Mutations in a minibinder against a bacterial dinitrogenase iron-molybdenum cofactor biosynthesis domain

The target was a bacterial dinitrogenase iron-molybdenum cofactor biosynthesis domain-containing protein.

Target sequence: MNPLIAVTSQNRKTVTSHAGLCRKFWLYPIENGMPGERRLVELAKDESFRATPGGLPAALTGITAFISQGMGQGMLMRLQRMGVQGWITAEADPDAAVQAFLRGEASAQPEEHGPEQDHDHEDEDED

Starting binder sequence: SYVEKAEELMREIERKMRAGEMNDRILFMFANQVQSILAEIEREGESEEARRIAERLRESFRKKIDEYRERAARKAAAQ

The two are predicted to dock like this:
């Protein structure tokens, strides 16, 4: 079974700055030490981290790492309990984020709060 | 110490590479351990020594990743 890395990408172009409300992810299988062909997955509205306490949304089954530009301690602890490594990247490009992860670069610091309700400047795709 | 952890980790990686036992799951596991050691170094402070140790670990691991990828490419080409 190959490692599978999820990268938050609500706008499908860049890594999402806030993981908790993201519904779209690039999934990267790892093959021969390299990221393979990525595929986009999307959660249904009732399929979210909040709706699956202590677990993962079904669309993310089998991931071994979860990458975003920001996530809170609560998300990191949930992922750890699931055996999934949470990773906070400075990279804006999903491909670059996966490569930095594989190179063993250190994660950035988690956010003090969970999802921000007021300060979020959404890229798009709100529903 | 993180120095001893880093040295021991790189020795184990080298051993797996020489034995032909490296695969994607094991490489991913090693990457996670490198990340953990680097995070520990970062928490220990900002000393020049700590920075140099972290840089050395990153470079050593990057070389092993490149070596693994190259071996996989050669194996594919040879059938």
């Amino acid at each position: 079974m190959n490692p599978l890395i999820a990268v938050t990408s609500q706008n499908r172009k860049t890594v999402t700055s806030h993981a908790g409300l993201c519904r779209k992810f690039w999934l990267y299988p790892i093959e021969n030490g390299m990221p393979g062909e990525r595929r986009l997955v999307e959660l249904a509205k009732d399929e979210s981290f909040r709706a699956t306490p202590g677990g993962l949304p079904a669309a993310l089954t089998g991931i071994t790492a979860f990458i975003s530009q920001g996530m809170g301690q609560g998300m990191l602890m949930r992922l750890q309990r699931m055996g999934v490594q949470g990773w906070i990247t400075a990279e804006a490009d999903p491909d670059a984020a996966v490569q930095a992860f594989l190179r063993g670069e250190a994660s950035a610091q988690p956010e003090e709060h969970g999802p921000e309700q007021d300060h979020d400047h959404e890229d798009e795709d709100e529903d | 110490s993180y120095v001893e952890k880093a040295e021991e980790l790189m020795r184990e990686i080298e051993r797996k590479m020489r034995a032909g036992e490296m695969n994607d799951r094991i490489l991913f596991m090693f990457a996670n351990q490198v990340q953990s050691i680097l995070a520990e170094i970062e928490r220990e402070g900002e000393s020049e020594e700590a920075r140099r140790i972290a840089e050395r670990l990153r470079e050593s691991f990057r070389k092993k990743i490149d070596e693994y990828r190259e071996r996989a490419a050669r194996k594919a080409a040879a059938q």

All structures and outcomes described here came from computational predictions assessed at the binding interface, and none was measured.

The first design, L38I+R69W, ranked far lower than the starting binder. On binder helix 2, L38 had only grazed target G104, E105 and A106. On helix 3, R69 had hydrogen-bonded to target Q99 and the G33 backbone while resting against G33 and M34. The variant could not be placed reliably on the target. Losing the arginine's bonds seemed the likelier cause, although the mutations were not separated.

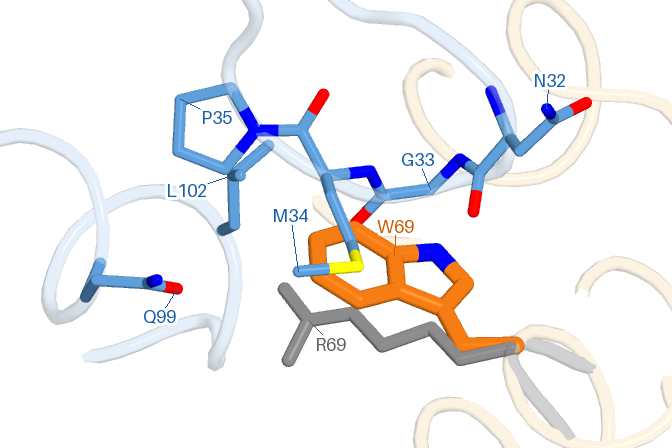
R69W overlaid on the earlier pose near target G33, M34 and Q99, with the old side chain gray, the new one orange and target residues blue. Dashes in these pictures mark polar contacts in a single prediction; the discussion ignores those that don't recur across predictions.

Predicted affinity also decreased sharply with I65Y+Y68N, both on helix 3. Binder I65 had lightly touched target L102 and R103, and Y68 had lain against the target loop at N32 and G33. No dependable complex emerged, so crowding at position 65 and loss of the ring at 68 both remained possible explanations.

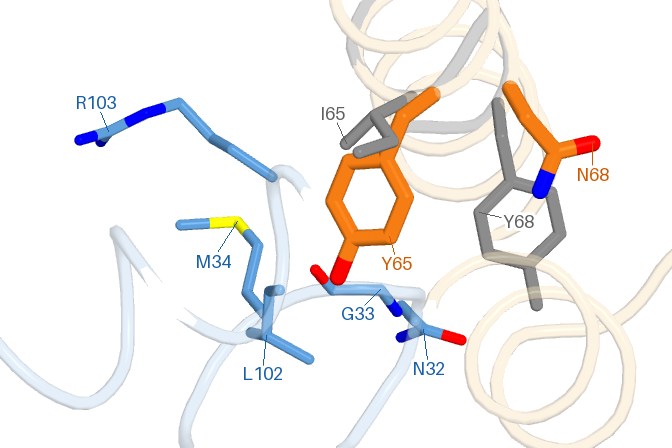
I65Y+Y68N overlaid on the earlier pose beside target N32, G33, L102 and R103.

R62I, on helix 3, gave a much poorer predicted binder than the start. Binder R62 had leaned against target R103, bringing two positive charges together. Isoleucine would remove that repulsion, yet the binding mode became uncertain. The long arginine side chain may have supplied useful packing, but the contacts did not explain so large a loss.

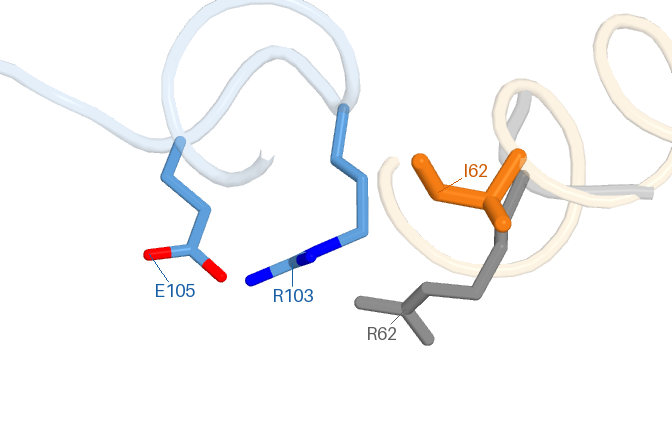
R62I overlaid on the earlier pose near target R103 and E105.

R25A+F28L, on helix 2, increased predicted affinity and became the current lead. Binder R25 had contacted target M1, whereas A25 just brushed P3. Binder F28 had sat against target P3, I5, T64, A65 and F101; leucine kept P3, I5 and F101 and exchanged the others for I30 and L102. It may have fitted this hydrophobic patch better, though either mutation could have produced the gain.

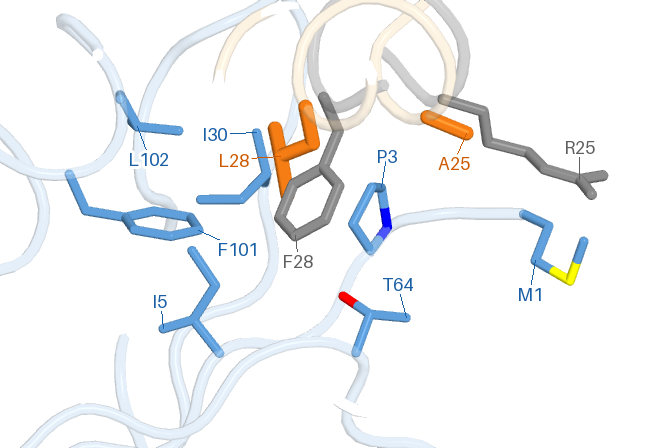
R25A+F28L among target M1, P3, I5, I30, F101 and L102.

Adding A39R on helix 2 was predicted to be harmful. Binder A39 had made marginal contact with target A106, and the arginine only skimmed target G86 and S107. A large charged group had apparently been introduced without finding a bonding partner.

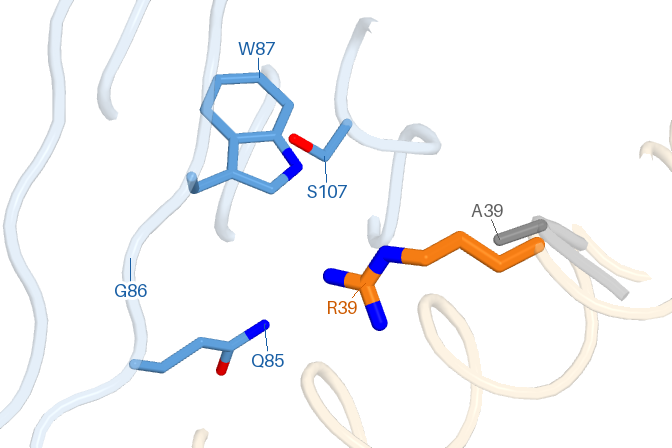
A39R near target G86, W87 and S107.

E42R, further along helix 2, ranked higher and joined R25A+F28L in the current lead. The glutamate had scarcely reached target A106, while the arginine hydrogen-bonded to the backbone of target S107. Arginine can donate a hydrogen bond to an exposed loop carbonyl, which glutamate normally cannot, and this plausibly accounted for the gain.

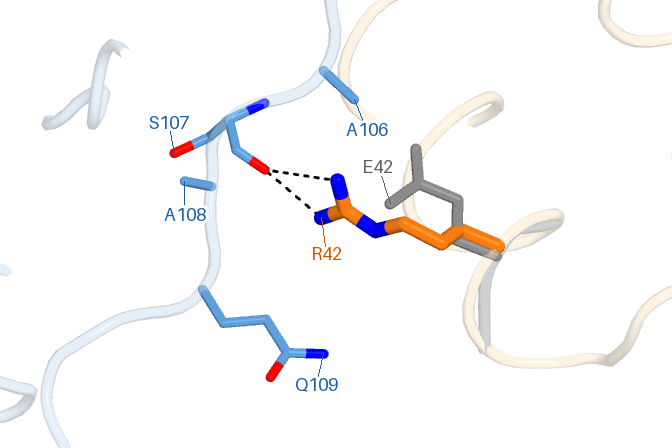
E42R beside target A106, S107 and A108.

With L28Q+V34F+R69Y, predicted affinity fell far below that of the current lead. Binder L28 had occupied the hydrophobic patch, V34 on helix 2 had lain against target G104, and R69 had bonded to target G33 and Q99. The new contacts could not be trusted. A polar amide in the patch, a bulky ring against the loop or the missing arginine could each have been responsible.

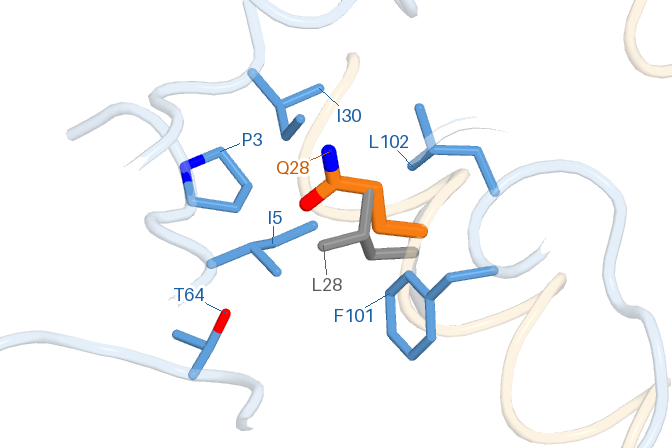
L28Q overlaid on the earlier pose among target P3, I30, F101 and L102.

Q35I+R42M+Y68S was likewise a far poorer predicted binder. On helix 2, binder Q35 had hydrogen-bonded to target Q85 and the F101 backbone while contacting W87, G104 and E105. Isoleucine and methionine could not reproduce the side-chain bonds of binder Q35 and R42, and serine offered much less surface than Y68. No convincing arrangement was found, and the loss could not be assigned to one mutation.

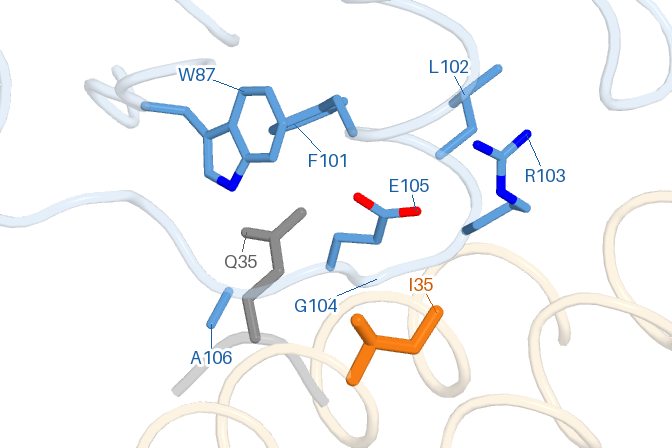
Q35I overlaid on the earlier pose near target W87, F101, G104 and E105.

R69E alone was predicted to be very harmful. It replaced the binder's hydrogen-bond donor to target Q99 and the G33 backbone with a shorter, negatively charged acceptor. The binder's placement became unreliable, suggesting that the arginine had helped anchor helix 3.

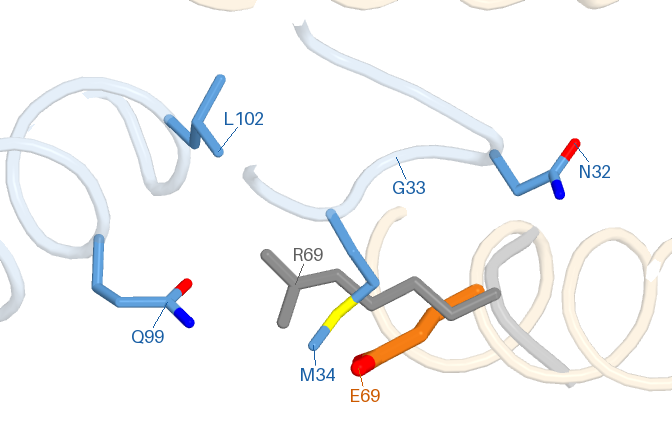
R69E overlaid on the earlier pose beside target G33, M34 and Q99.

The neighbouring mutation Y68T also ranked far below the current lead. The tyrosine had covered target N32 and G33, and with threonine there was no well-defined complex. A short, branched side chain probably could not replace a broad ring against this loop.

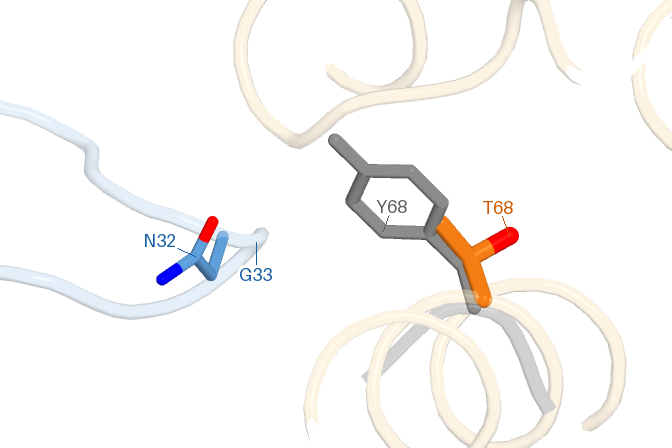
Y68T overlaid on the earlier pose at target N32 and G33.

D24N+N32V+Q35R, all on helix 2, decreased predicted affinity. Binder D24 had hydrogen-bonded to the backbone of target N32 and G33, but the binder now sat differently, with N24 bonding to target Q85, F101 and E105. Binder N32 had bonded to target Q85, whereas V32 met target M1 and P3, and R35 reached the backbone of target G62 and I63. Removing several polar anchors together may have allowed this less favorable arrangement.

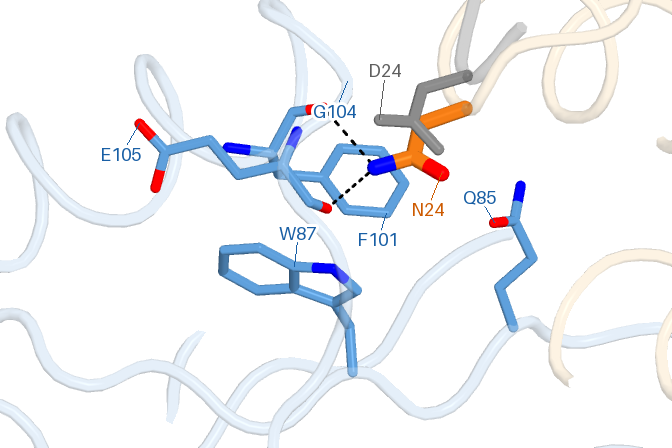
D24N near target Q85, F101, G104 and E105, with the old binder overlaid on the new pose.

L28M+Q35F ranked much lower than the current lead. Binder M28 stayed in the hydrophobic patch, gaining target I5 and losing L102. F35 lay against target Q85, W87, F101 and G104 but lacked the glutamine's hydrogen bonds. The bond from binder N32 to target Q85 also disappeared, as did the contacts of binder V34 and F61 with target G104 and R103, respectively. The ring may have displaced its neighbours, although its effect was not isolated.

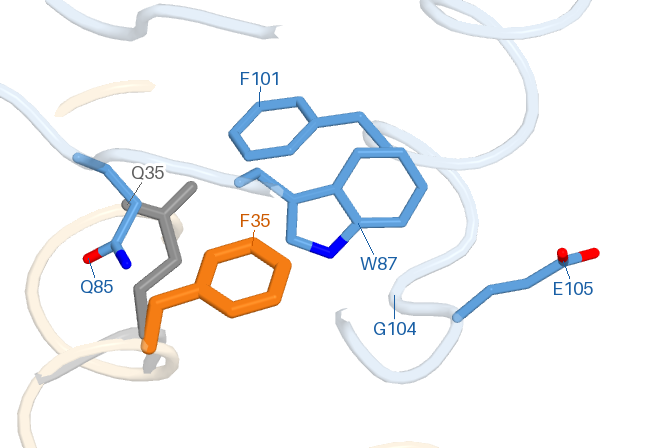
Q35F near target Q85, W87 and F101, with the old binder overlaid on the new pose.

R69S caused a large decrease in predicted affinity. Serine still touched target M34 and bonded to the target N32 backbone, but the bonds to G33 and Q99 were gone. Elsewhere, binder Q35 gained bonds to target W87 and the E105 backbone, and binder L38 met target A106. Binder N32 and Q35 both released target Q85, however, and V34 left target G104. The new contacts apparently did not compensate for the lost ones.

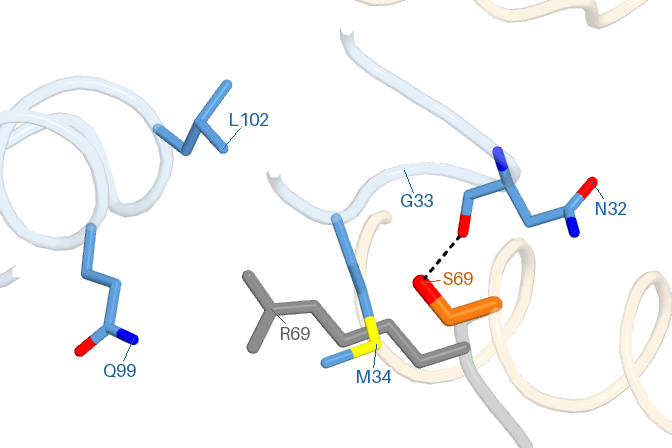
R69S beside target N32, G33, M34 and Q99.

A25E+R42A+Y68H was predicted to be strongly harmful. It put a charge where binder A25 had grazed target P3, removed the side chain bonded to target S107, and set a smaller ring opposite target N32 and G33. Without a credible model of the complex, these effects could not be disentangled.

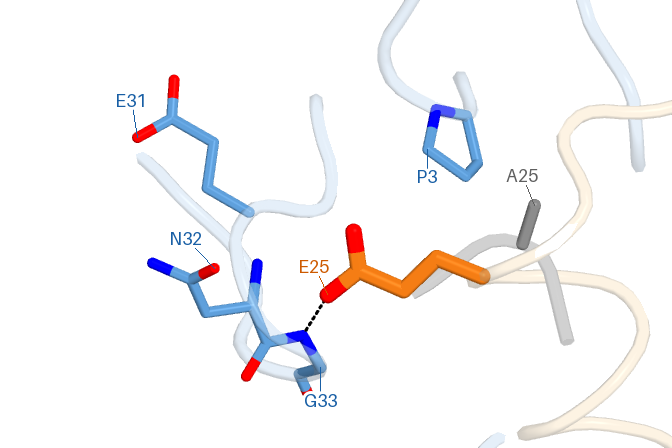
A25E near target P3, E31, N32 and G33.

Y68L produced a much poorer predicted binder. With the tyrosine gone from target N32 and G33, the binder's position was again uncertain. Hydrophobic character alone seemed insufficient here, pointing to a need for the ring's reach or flat shape.

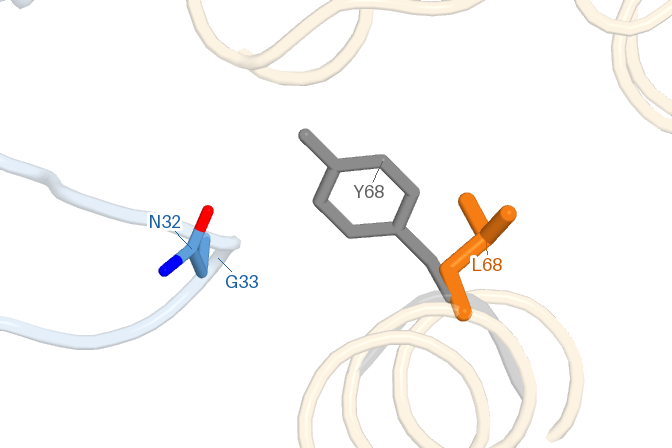
Y68L overlaid on the earlier pose at target N32 and G33.

R42A+R69Q ranked far lower as well. The two binder arginines had held the backbones of separate target loops, at S107 and G33, and no reliable binding mode remained without them. Glutamine can donate hydrogen bonds but is shorter and uncharged; its own effect could not be distinguished from that of R42A.

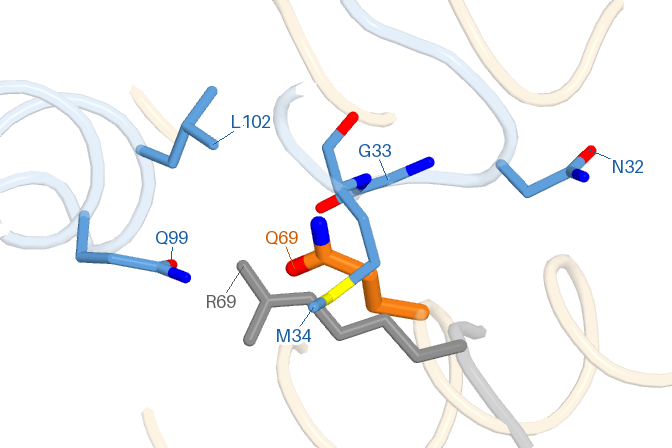
R69Q overlaid on the earlier pose near target G33, M34 and Q99.

N32V+Q35S+R71L increased predicted affinity, and all three mutations entered the current lead. Binder V32 gave up the hydrogen bond to target Q85 and rested against Q85 and F101. Binder S35 replaced the glutamine's bonds with bonds to target W87 and the backbone of E105 and S107, while its own backbone bonded to that of target G104. Neither R71 nor L71, on binder helix 3, made lasting target contact, and binder R69 lost its bond to target Q99. The small serine may have let helix 2 approach the loop more closely, but the gain belonged to the combination.

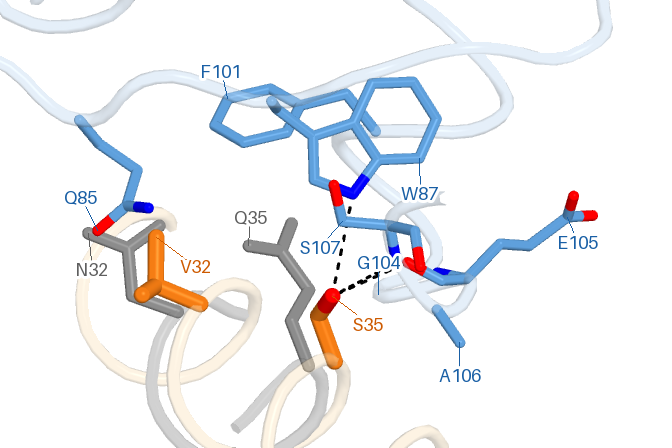
N32V+Q35S among target Q85, W87, F101, G104, E105 and S107.

Y68L, repeated on this new background, greatly decreased predicted affinity. The tyrosine had contacted target G33, whereas leucine made no consistent target contact, and binder R62 came close to the like-charged target R103. This supported the inference that leucine could not reach the loop as tyrosine did.

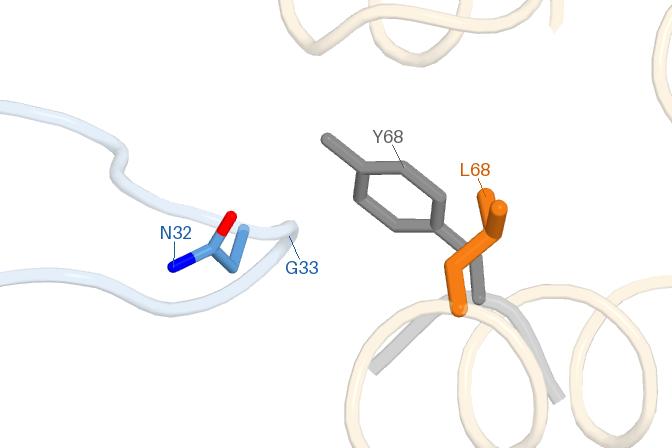
Y68L beside target N32 and G33.

The best design overall carried R25A+F28L+N32V+Q35S+E42R+R71L. It ranked far higher than the start, and its interface was predicted with confidence.

Final binder sequence: SYVEKAEELMREIERKMRAGEMNDAILLMFAVQVSSILAEIRREGESEEARRIAERLRESFRKKIDEYRELAARKAAAQ

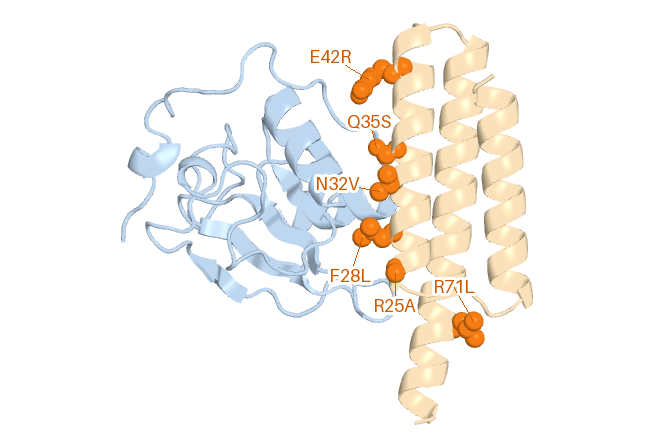
The whole final complex, with the target pale blue, the binder pale orange and side chains that differ from the start as orange spheres.

Taken together, the predictions favored a binder that covered the target's hydrophobic patch and hydrogen-bonded to the loop backbones on either side. On helix 2, modest nonpolar side chains served the patch: L28 against target I5 and F101, A31 against L102, and V32 against F101 and Q85. Toward the target loop from G104 to S107, the favored binder residues were a compact valine at 34, a small hydroxyl side chain at 35 and a long donor, arginine, at 42. The preferences at 28, 32, 34 and 35 rested on combined mutations only.

At the target loop from N32 to M34, the predictions favored keeping binder D24 and R69 for backbone hydrogen bonds and Y68 for its aromatic surface. Every design that replaced Y68 or R69 ranked far lower, as did R62I, despite the like charge near R62. The predictions also disfavored arginine at binder position 39 and, less certainly because other mutations accompanied them, a polar residue at 28 and bulky replacements at 34 or 35.